Researcher: The target is cobalt-precorrin 5A hydrolase/precorrin-3B C17-methyltransferase from Pseudomonadota, possibly a single domain of it: MTGITFDNSRRHVLGLGCERGTPPDEVMALAAEVLSLGGLVPDELAAIASIDGRAGEPAIVEAARHFGVPLLFFSAARLEEETPRLKNPSDIVFSQVGCHGVAESAALAVCGCNAELAVPKIKSAHATAAIARMRLQKE

The starting antibody Fv, numbered sequentially along each chain, is: VH: QVQLVQSGAEVKKPGASVKVSCKGSGYTFIGYFLHWVRQAPGQRLEWIGEIEPNTRVKKYNQKFKGRVTLTVDISASTAYMELSSLRSEDTAVYYCARAKFFASAGIWGQGTLVTVSS VL: DVVMTQSPLSLPVTPGEPASISCRSSQSLVDIFGINSLNWYLQKPGQSPQLLIYGASKRASGVPDRFSGSGSGTDFTLKISRVEAEDVGVYYCMQSLEYPYTFGQGTKVEIK

This is the structural model for those sequences.
Amino acid sequence: MTGITFDNSRRHVLGLGCERGTPPDEVMALAAEVLSLGGLVPDELAAIASIDGRAGEPAIVEAARHFGVPLLFFSAARLEEETPRLKNPSDIVFSQVGCHGVAESAALAVCGCNAELAVPKIKSAHATAAIARMRLQKE
Amino acid sequence: QVQLVQSGAEVKKPGASVKVSCKGSGYTFIGYFLHWVRQAPGQRLEWIGEIEPNTRVKKYNQKFKGRVTLTVDISASTAYMELSSLRSEDTAVYYCARAKFFASAGIWGQGTLVTVSS
Amino acid sequence: DVVMTQSPLSLPVTPGEPASISCRSSQSLVDIFGINSLNWYLQKPGQSPQLLIYGASKRASGVPDRFSGSGSGTDFTLKISRVEAEDVGVYYCMQSLEYPYTFGQGTKVEIK
């Protein structure tokens, strides 16, 4: 699906959600917080993911540049498929965007069926972040 | 193995354009930013710009504003750098490089010498 | 632009001796993660640059442990604990915090 290669050194995906016009510094501070909560360093990220309505959003684009990883975007319908695996589904988010979560769902969507949430959603004033980890089947 | 292989040396006249290719192999092409760096004879390395191959988001060193264009062909796993309105001071070896966090470029192409002379 | 200044610009060494290269930036390179966006490269004669150190202190894959990086903020050091003949070349520091990314002048390391 994604073409992203995972290994023990790069097996995490940062999922991001934000309102249009969210300052890039707010999103980056939230990304730093979610990585710290996971005990992760930036070079362990393989990709950043969000909802397709945020393609081109400056805060999301800047995060990908900073981490040097690809951006992946998913439709609300695709993200809604991840709802059974969410730690923090939200009916408010569903009414607004058509899926029960963005940050957690997008991160899980990149990792696929062998994924788990490494850090459940955290939020700032205008943004959300979560981390998913690809379970590696062989060592 | 991960490789970046660049096109061959070019000799150009002032005012012309040059397009250097950089073909990646042994890795997922869209998984990393590509950077372009040059080195004029006896000079330090100089960053030209970067491109994210999946979204084609780009950033250029303003020194080259209006003269440099970065593109990619994902199906061919190839990046291109085009530099127009060439001057003698553009004589340099041009490198592509694959980078991770901190623009830490662990994989470099072999370099392409571009010579601009009248 | 962030100015990167290396010292010394030329460093003749005897094999087996330590070597130390200084790099100073015109502004702090500490990013929002508290990590210094400072890389070190070696360009051996006739070759492309090769990454030695990223994040000021982390060795790139395959780089011998005789290479170490240290420093924070504006002052950084690359050390080679025991120089070998294969270590000759030009060493560059590079900042990746602010566009445009910029390199130092280079330090030419050569055998006496």
């Amino acid at each position: 699906m994604t073409g992203i290669t995972f290994d023990n050194s790069r097996r995490h995906v940062l999922g991001l959600g934000c309102e249009r016009g969210t300052p890039p510094d707010e999103v980056m501070a939230l990304a730093a917080e979610v990585l710290s909560l996971g005990g992760l360093v930036p070079d362990e990220l393989a990709a950043i993911a969000s909802i397709d309505g945020r393609a081109g959003e400056p805060a999301i684009v800047e995060a990908a540049r900073h981490f040097g990883v690809p951006l992946l975007f998913f439709s609300a319908a695709r993200l809604e498929e991840e709802t059974p695996r969410l730690k923090n589904p939200s009916d408010i988010v569903f009414s607004q965007v058509g899926c029960h979560g963005v940050a957690e769902s997008a991160a899980l969507a990149v990792c696929g069926c062998n994924a788990e949430l490494a850090v459940p959603k955290i939020k700032s004033a205008h943004a959300t972040a979560a981390i998913a980890r690809m379970r590696l089947q062989k060592e | 193995q991960v490789q970046l292989v660049q096109s061959g040396a070019e000799v150009k006249k002032p005012g012309a354009s040059v397009k250097v290719s950089c073909k990646g192999s042994g890795y997922t092409f869209i998984g990393y930013f590509l950077h372009w760096v040059r080195q004029a004879p006896g000079q330090r390395l100089e960053w030209i710009g970067e491109i994210e191959p999946n979204t084609r988001v780009k950033k250029y060193n303003q020194k080259f504003k209006g003269r440099v264009t970065l593109t990619v062909d994902i199906s061919a796993s190839t990046a291109y750098m085009e530099l127009s309105s060439l001057r003698s001071e553009d004589t340099a070896v041009y490198y592509c490089a694959r980078a991770k966090f901190f623009a830490s470029a662990g994989i470099w192409g072999q370099g392409t010498l571009v010579t601009v002379s009248s | 632009d962030v100015v990167m200044t290396q010292s010394p610009l030329s460093l003749p060494v005897t094999p087996g001796e330590p070597a130390s290269i200084s790099c100073r930036s015109s502004q702090s390179l500490v990013d929002i993660f508290g990590i210094n966006s400072l890389n070190w490269y070696l360009q051996k004669p006739g070759q492309s640059p090769q990454l030695l150190i990223y994040g000021a202190s982390k060795r790139a894959s395959g780089v011998p442990d005789r290479f170490s990086g240290s420093g924070s903020g504006t002052d950084f050091t690359l050390k080679i604990s025991r120089v070998e003949a294969e270590d000759v070349g030009v060493y560059y520091c590079m900042q990746s915090l602010e566009y445009p990314y910029t390199f130092g002048q280079g330090t030419k390391v050569e055998i006496k």

Where do they meet?

Modeller: Every structure and every judgement about binding here comes from computation, not measurement. The site spans target helices and loops, with a largely hydrophobic patch of Met28, Ala32, Leu35, Pro42, His66 and Phe67, the charged Arg10, Asp43 and Arg65, and a strand from Leu71 to Phe73. Each trial is compared with the parent, the best design so far.

Researcher: The first trial puts arginine in place of heavy Phe101, valine in place of light Phe33 and glutamine in place of light Tyr101. What happens?

Modeller: Predicted affinity is lower. In the parent, light Phe33 in CDR-L1 covers the hydrophobic patch, heavy Phe101 in CDR-H3 shares part of it, and light Tyr101 in CDR-L3 hydrogen-bonds to target Arg65. The variant cannot be placed reliably, so lost aromatic packing is only a plausible explanation.

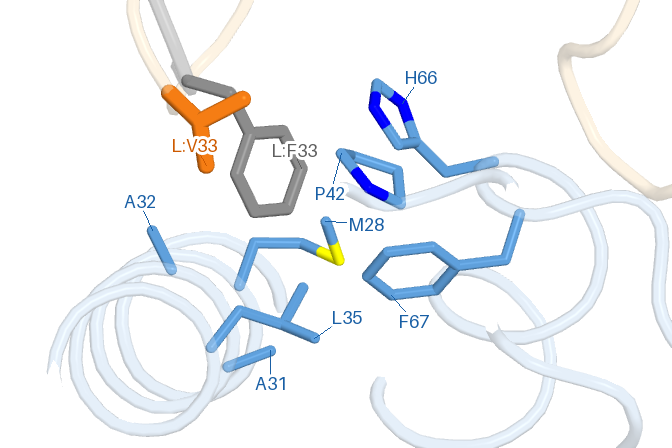
Valine in place of light Phe33, overlaid on the parent's pose near target Leu35 and Phe67, with the old side chain gray, the new orange and the target blue. Here and below, any dashes link polar atoms that lie close in one sampled model; the text counts only contacts that most of the models share.

Researcher: What about asparagine in place of heavy Ile30, proline in place of light Ile35 and phenylalanine in place of light Tyr101?

Modeller: That is a poorer predicted binder. Heavy Ile30 in CDR-H1 only grazes the target, while light Ile35 rests against target Pro42. The new contacts are uncertain, but proline may distort CDR-L1, and phenylalanine lacks the hydroxyl for bonding to target Arg65.

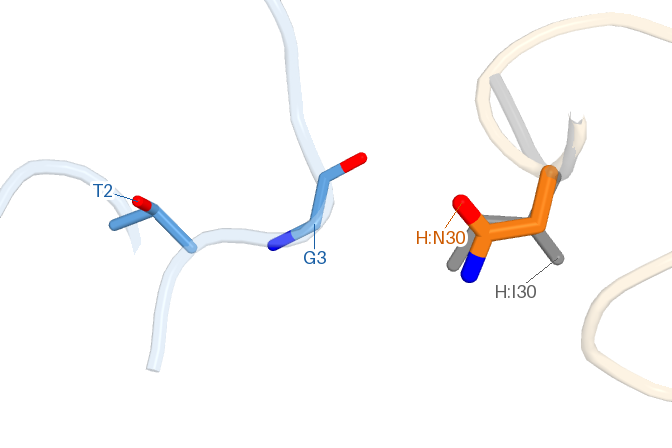
Asparagine in place of heavy Ile30, near target Thr2 and Gly3.

Researcher: And isoleucine in place of heavy Thr28, with glycine in place of heavy Ala99?

Modeller: The pair is predicted to be damaging. Heavy Thr28 hydrogen-bonds to target Thr5 and the Gly3 backbone, which an isoleucine side chain cannot do. Heavy Ala99 hardly reaches target Gly68, though glycine might loosen CDR-H3. No dependable pose confirms either idea.

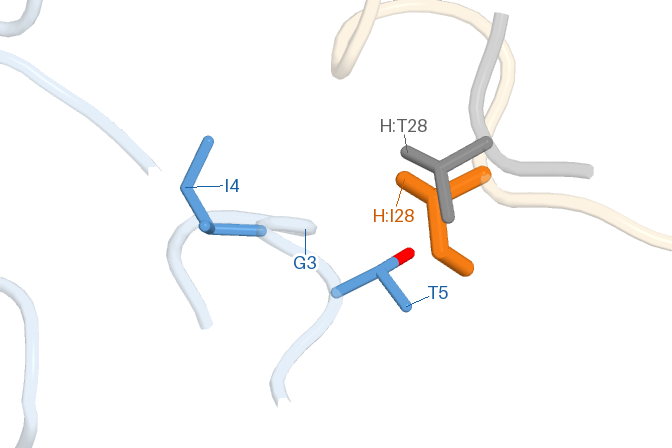
Isoleucine in place of heavy Thr28, beside target Gly3, Ile4 and Thr5.

Researcher: Suppose the light chain takes tyrosine in place of Phe33, leucine in place of Tyr99 and phenylalanine in place of Tyr101.

Modeller: This is expected to reduce affinity. Both original tyrosines hydrogen-bond to target Arg65, and both hydroxyls go, while a new one appears on the ring facing the hydrophobic patch. With the variant's placement unclear, no single mutation can be blamed.

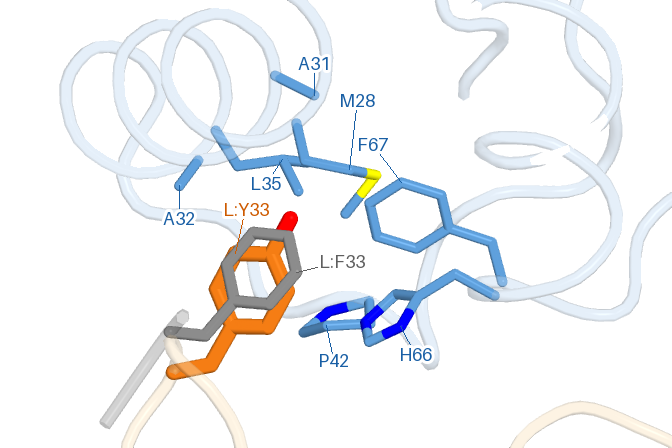
Tyrosine in place of light Phe33, among target Met28, Leu35 and Phe67.

Researcher: How does leucine in place of light Tyr99 fare alone?

Modeller: It gives a better predicted binder, which becomes the parent. Tyrosine both lies against target Arg65 and hydrogen-bonds to it; leucine keeps only the packing. It may suit the arginine's aliphatic stem, although the contacts do not really explain the gain. The previous loss therefore probably involves the other two mutations.

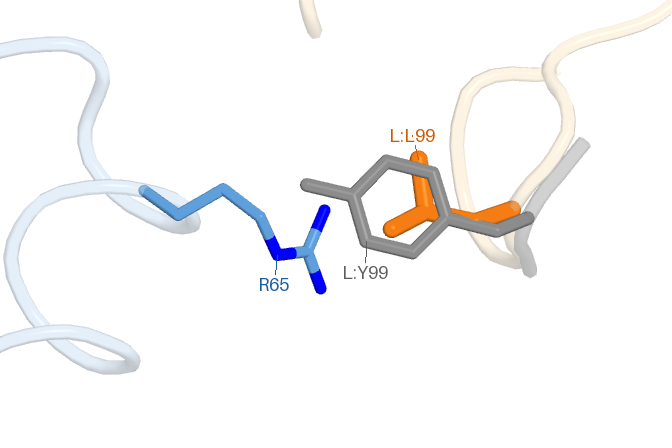
Leucine in place of light Tyr99, beside target Arg65.

Researcher: On that parent, what comes of phenylalanine in place of heavy Glu52, arginine in place of heavy Phe101 and phenylalanine in place of light Leu99?

Modeller: Predicted affinity is much lower. Three packing residues change together: heavy Glu52 in CDR-H2 against target Pro70, heavy Phe101 against target Pro42, His66 and Phe67, and light Leu99 against target Arg65. The replacements may not fit together, but no trustworthy structure shows why.

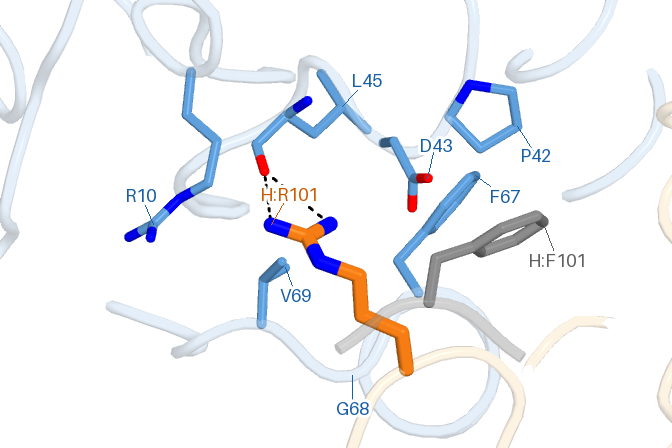
Arginine in place of heavy Phe101, near target Arg10, Pro42 and Asp43.

Researcher: Take alanine in place of heavy Gly31, proline in place of heavy Phe101 and phenylalanine in place of light Tyr101.

Modeller: These are predicted to destabilize the complex severely. Heavy Gly31 only skims target Arg10 and Pro70 in the parent. Proline removes a ring from the hydrophobic patch and constrains CDR-H3, while light Tyr101's bond to target Arg65 is forfeited. These costs are inferred, since the new pose is unresolved.

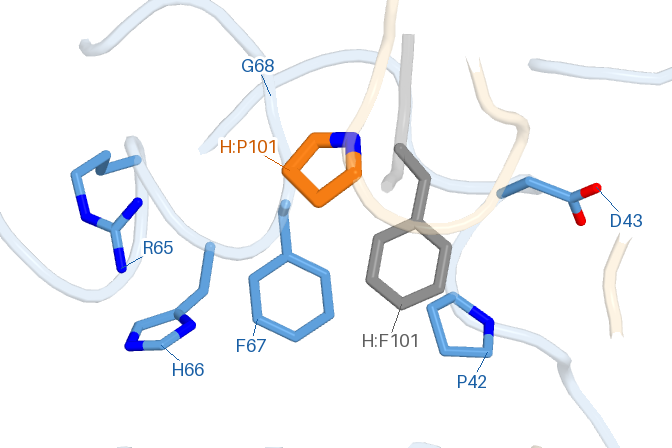
Proline in place of heavy Phe101, near target Pro42, His66 and Phe67.

Researcher: What of tyrosine in place of heavy Asn54, with phenylalanine in place of light Leu99?

Modeller: The result is a far poorer predicted binder. Heavy Asn54 in CDR-H2 hydrogen-bonds to the backbone of target Leu71, and light Leu99 meets target Arg65. Bulky rings could crowd either spot, though the variant's own contacts cannot be established.

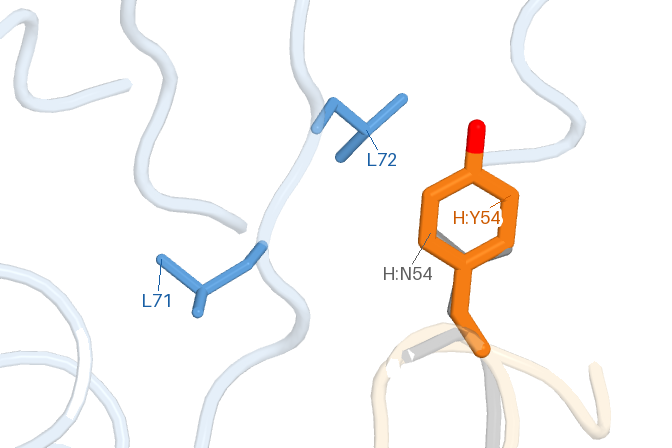
Tyrosine in place of heavy Asn54, overlaid on the parent's pose by target Leu71 and Leu72.

Researcher: And methionine in place of heavy Glu52, leucine in place of heavy Asn54 and arginine in place of light Tyr54?

Modeller: They are expected to reduce affinity sharply. In the parent, heavy Glu52 touches target Pro70, heavy Asn54 bonds to target Leu71, and light Tyr54, a framework residue, bonds to target Asp43. Disturbing two separate hydrogen bonds may be the cost, but the new arrangement is uncertain.

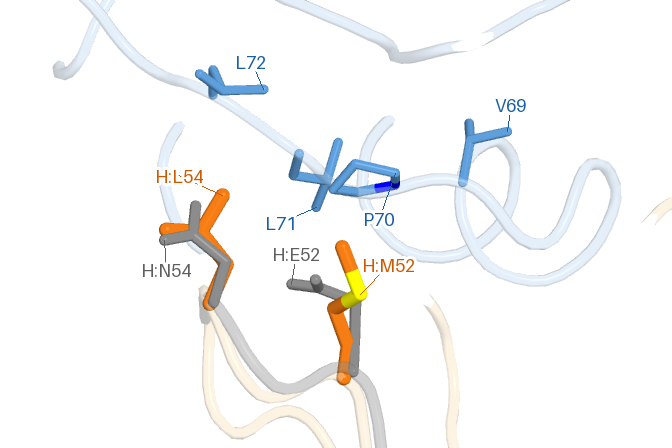
Leucine in place of heavy Asn54 and methionine in place of heavy Glu52, overlaid on the parent's pose by target Pro70 and Leu71.

Researcher: How about valine in place of light Ile35 and lysine in place of light Leu99?

Modeller: That is predicted to be highly damaging. Valine shortens the side chain resting on target Pro42, and lysine brings positive charge where leucine meets target Arg65. Repulsion is a reasonable guess, without a reliable pose to support it.

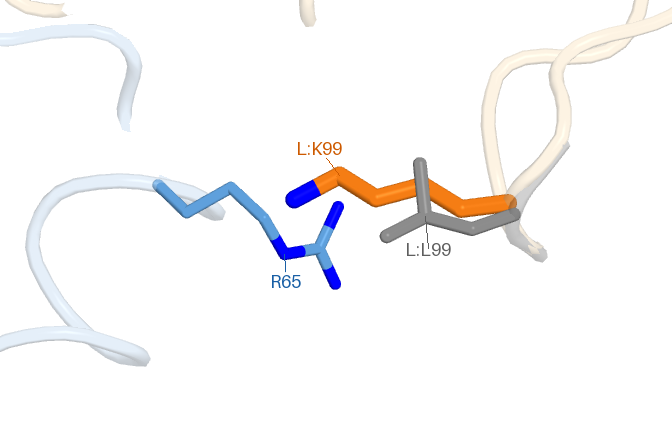
Lysine in place of light Leu99, overlaid on the parent's pose beside target Arg65.

Researcher: The heavy chain next takes glutamine in place of Thr28 and aspartate in place of Glu52, alongside glycine in place of light Phe33.

Modeller: Predicted affinity falls a long way. Glycine strips away the ring covering the hydrophobic patch, while the heavy mutations alter residues contacting target Thr5 and Pro70. The missing ring is a natural suspect, but it is not tested alone and the variant has no clear placement.

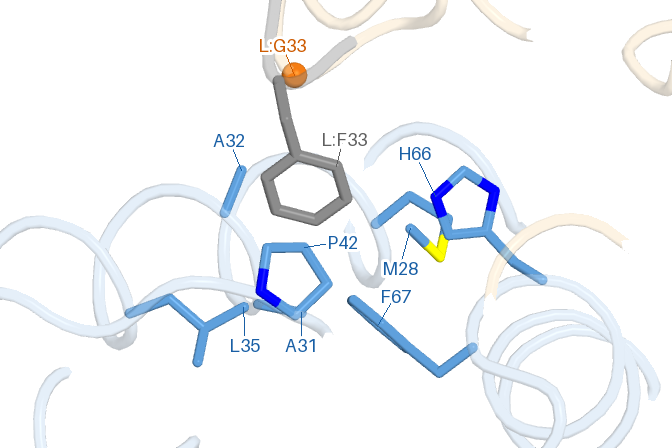
Glycine in place of light Phe33, facing target Met28, Leu35 and Phe67.

Researcher: What about alanine in place of Gly31, phenylalanine in place of Glu52 and asparagine in place of Ala99, all heavy?

Modeller: Together they are predicted to stabilize the complex, and all are carried forward. The pose shifts. Where glycine made slight contact, heavy Ala31 packs against target Pro70 and shares a backbone hydrogen bond with target Leu71. Heavy Phe52 lies on that leucine, whereas glutamate met the proline. Heavy Asn99 only brushes target Arg65 and Gly68.

Elsewhere, heavy Glu50 gains a salt bridge to target Arg65, while heavy Asn54 loses its bond to target Leu71 and heavy Phe101 leaves target Pro42. A closer hydrophobic fit along the strand may help, but the credit belongs to the set.

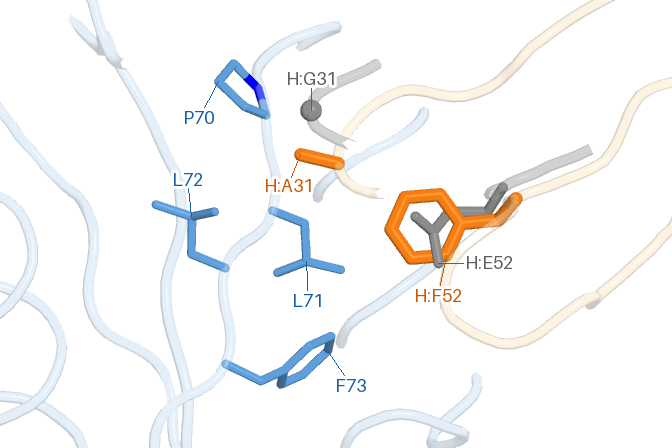
Alanine in place of heavy Gly31 and phenylalanine in place of heavy Glu52, by target Pro70 to Phe73, with the old binder overlaid on the new pose.

Researcher: From there, what does glycine in place of heavy Phe102 do, with phenylalanine in place of light Tyr101?

Modeller: The pair is predicted to be tolerated, with little change, so the parent stays. Heavy Phe102's packing against target Pro42 and Asp43 goes, and the backbone hydrogen bond moves from target Phe67 to Gly68. Light Tyr101 scarcely reaches target Arg65 in this parent, perhaps explaining why phenylalanine can do without any lasting contact.

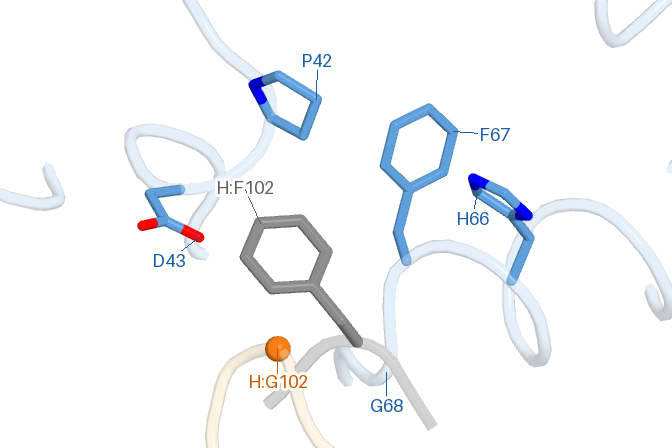
Glycine in place of heavy Phe102, near target Pro42, Asp43, Phe67 and Gly68.

Researcher: And arginine in place of heavy Phe101, together with glycine in place of heavy Phe102?

Modeller: Predicted affinity is much higher, making this the parent. Heavy Phe101 simply lay against target Arg10. Arginine keeps that contact despite the like charge, and adds a salt bridge to target Asp43 and a hydrogen bond to its backbone. Heavy Gly102 gives up the ring's contacts, while heavy Lys100 gains a backbone bond to target Arg10 and light Tyr54 bonds to target Asp43.

Glycine may give the arginine room to reach the acid. The same arginine appears in two earlier losing combinations, so its value probably depends on the pose and accompanying mutations.

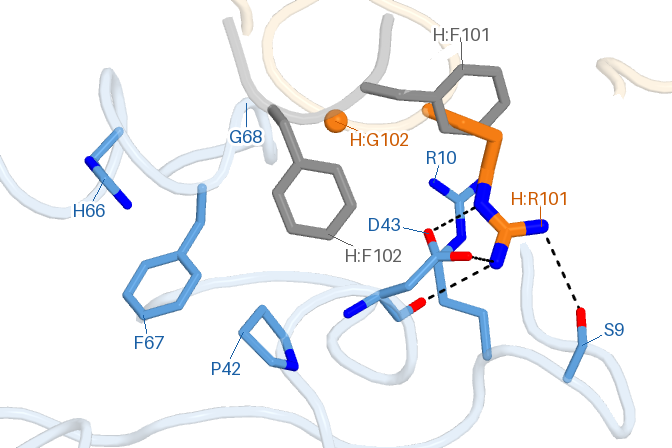
Arginine in place of heavy Phe101 and glycine in place of heavy Phe102, near target Arg10, Asp43 and Phe67.

Researcher: What follows from histidine in place of heavy Ala103?

Modeller: It is expected to reduce affinity. Alanine lightly touches target Arg65 through Gly68; histidine presses against target His66 and Phe67 and bonds to the His66 backbone. However, light Asp31 loses its bond and packing with that same histidine, and heavy Asn99 leaves target Gly68. The added bulk seems to displace more useful contacts than it creates.

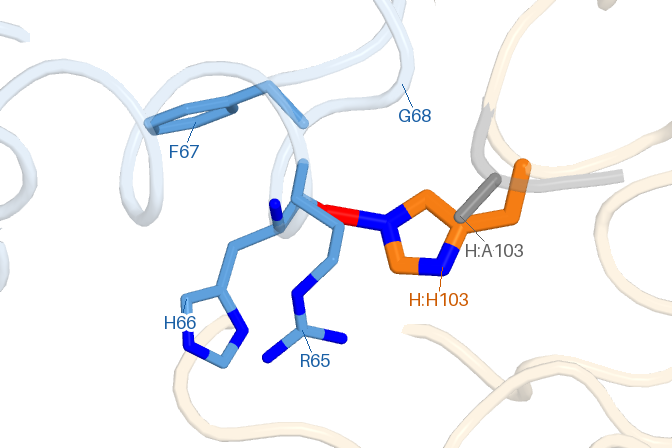
Histidine in place of heavy Ala103, beside target His66 and Phe67.

Researcher: And serine in place of heavy Thr55, with glycine in place of heavy Lys100?

Modeller: Predicted affinity is about the same, and the parent is kept. Serine retains threonine's contact with target Ala55 and adds a hydrogen bond to its backbone, while glycine loses lysine's backbone bond to target Arg10. Gain and loss may cancel.

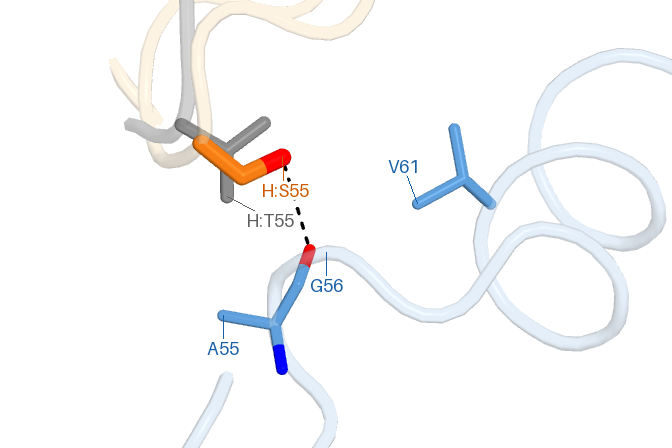
Serine in place of heavy Thr55, near target Ala55, Gly56 and Val61.

Researcher: Which design is best overall?

Modeller: The one carrying light Leu99 and heavy Ala31, Phe52, Asn99, Arg101 and Gly102, a far better predicted binder than the start: VH: QVQLVQSGAEVKKPGASVKVSCKGSGYTFIAYFLHWVRQAPGQRLEWIGEIFPNTRVKKYNQKFKGRVTLTVDISASTAYMELSSLRSEDTAVYYCARNKRGASAGIWGQGTLVTVSS VL: DVVMTQSPLSLPVTPGEPASISCRSSQSLVDIFGINSLNWYLQKPGQSPQLLIYGASKRASGVPDRFSGSGSGTDFTLKISRVEAEDVGVYYCMQSLELPYTFGQGTKVEIK

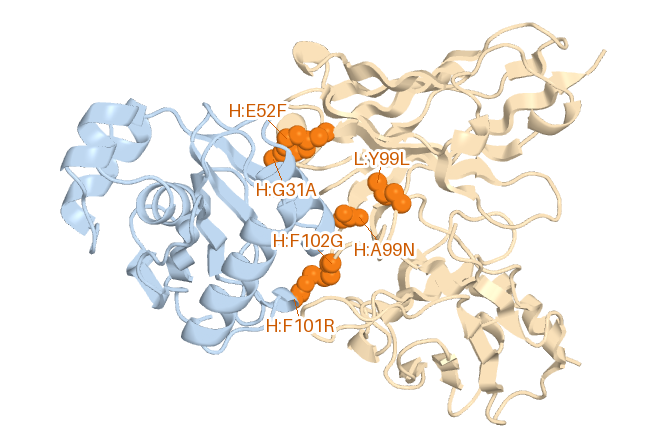
The whole final complex, with the target pale blue, the binder pale orange and side chains that differ from the start as orange spheres.

Researcher: So what does this target want from a binder?

Modeller: The predictions favor phenylalanine at light 33 over the hydrophobic patch, although that position is never varied alone. Along the target's strand, they favor a small residue at heavy 31 pairing backbones with Leu71, together with an aromatic at heavy 52. Target Arg65 is best met by leucine at light 99 and an acid at heavy 50. Target Asp43 takes salt bridges from heavy Arg101, with glycine next to it, and light Lys58, plus a hydrogen bond from light Tyr54.

The predictions disfavor histidine's bulk at heavy 103, and combinations that shrink light Phe33, put lysine or phenylalanine at light 99, or replace the hydrogen-bonding heavy Thr28. A mutation from a losing combination can still be worth revisiting with different partners or after the pose shifts.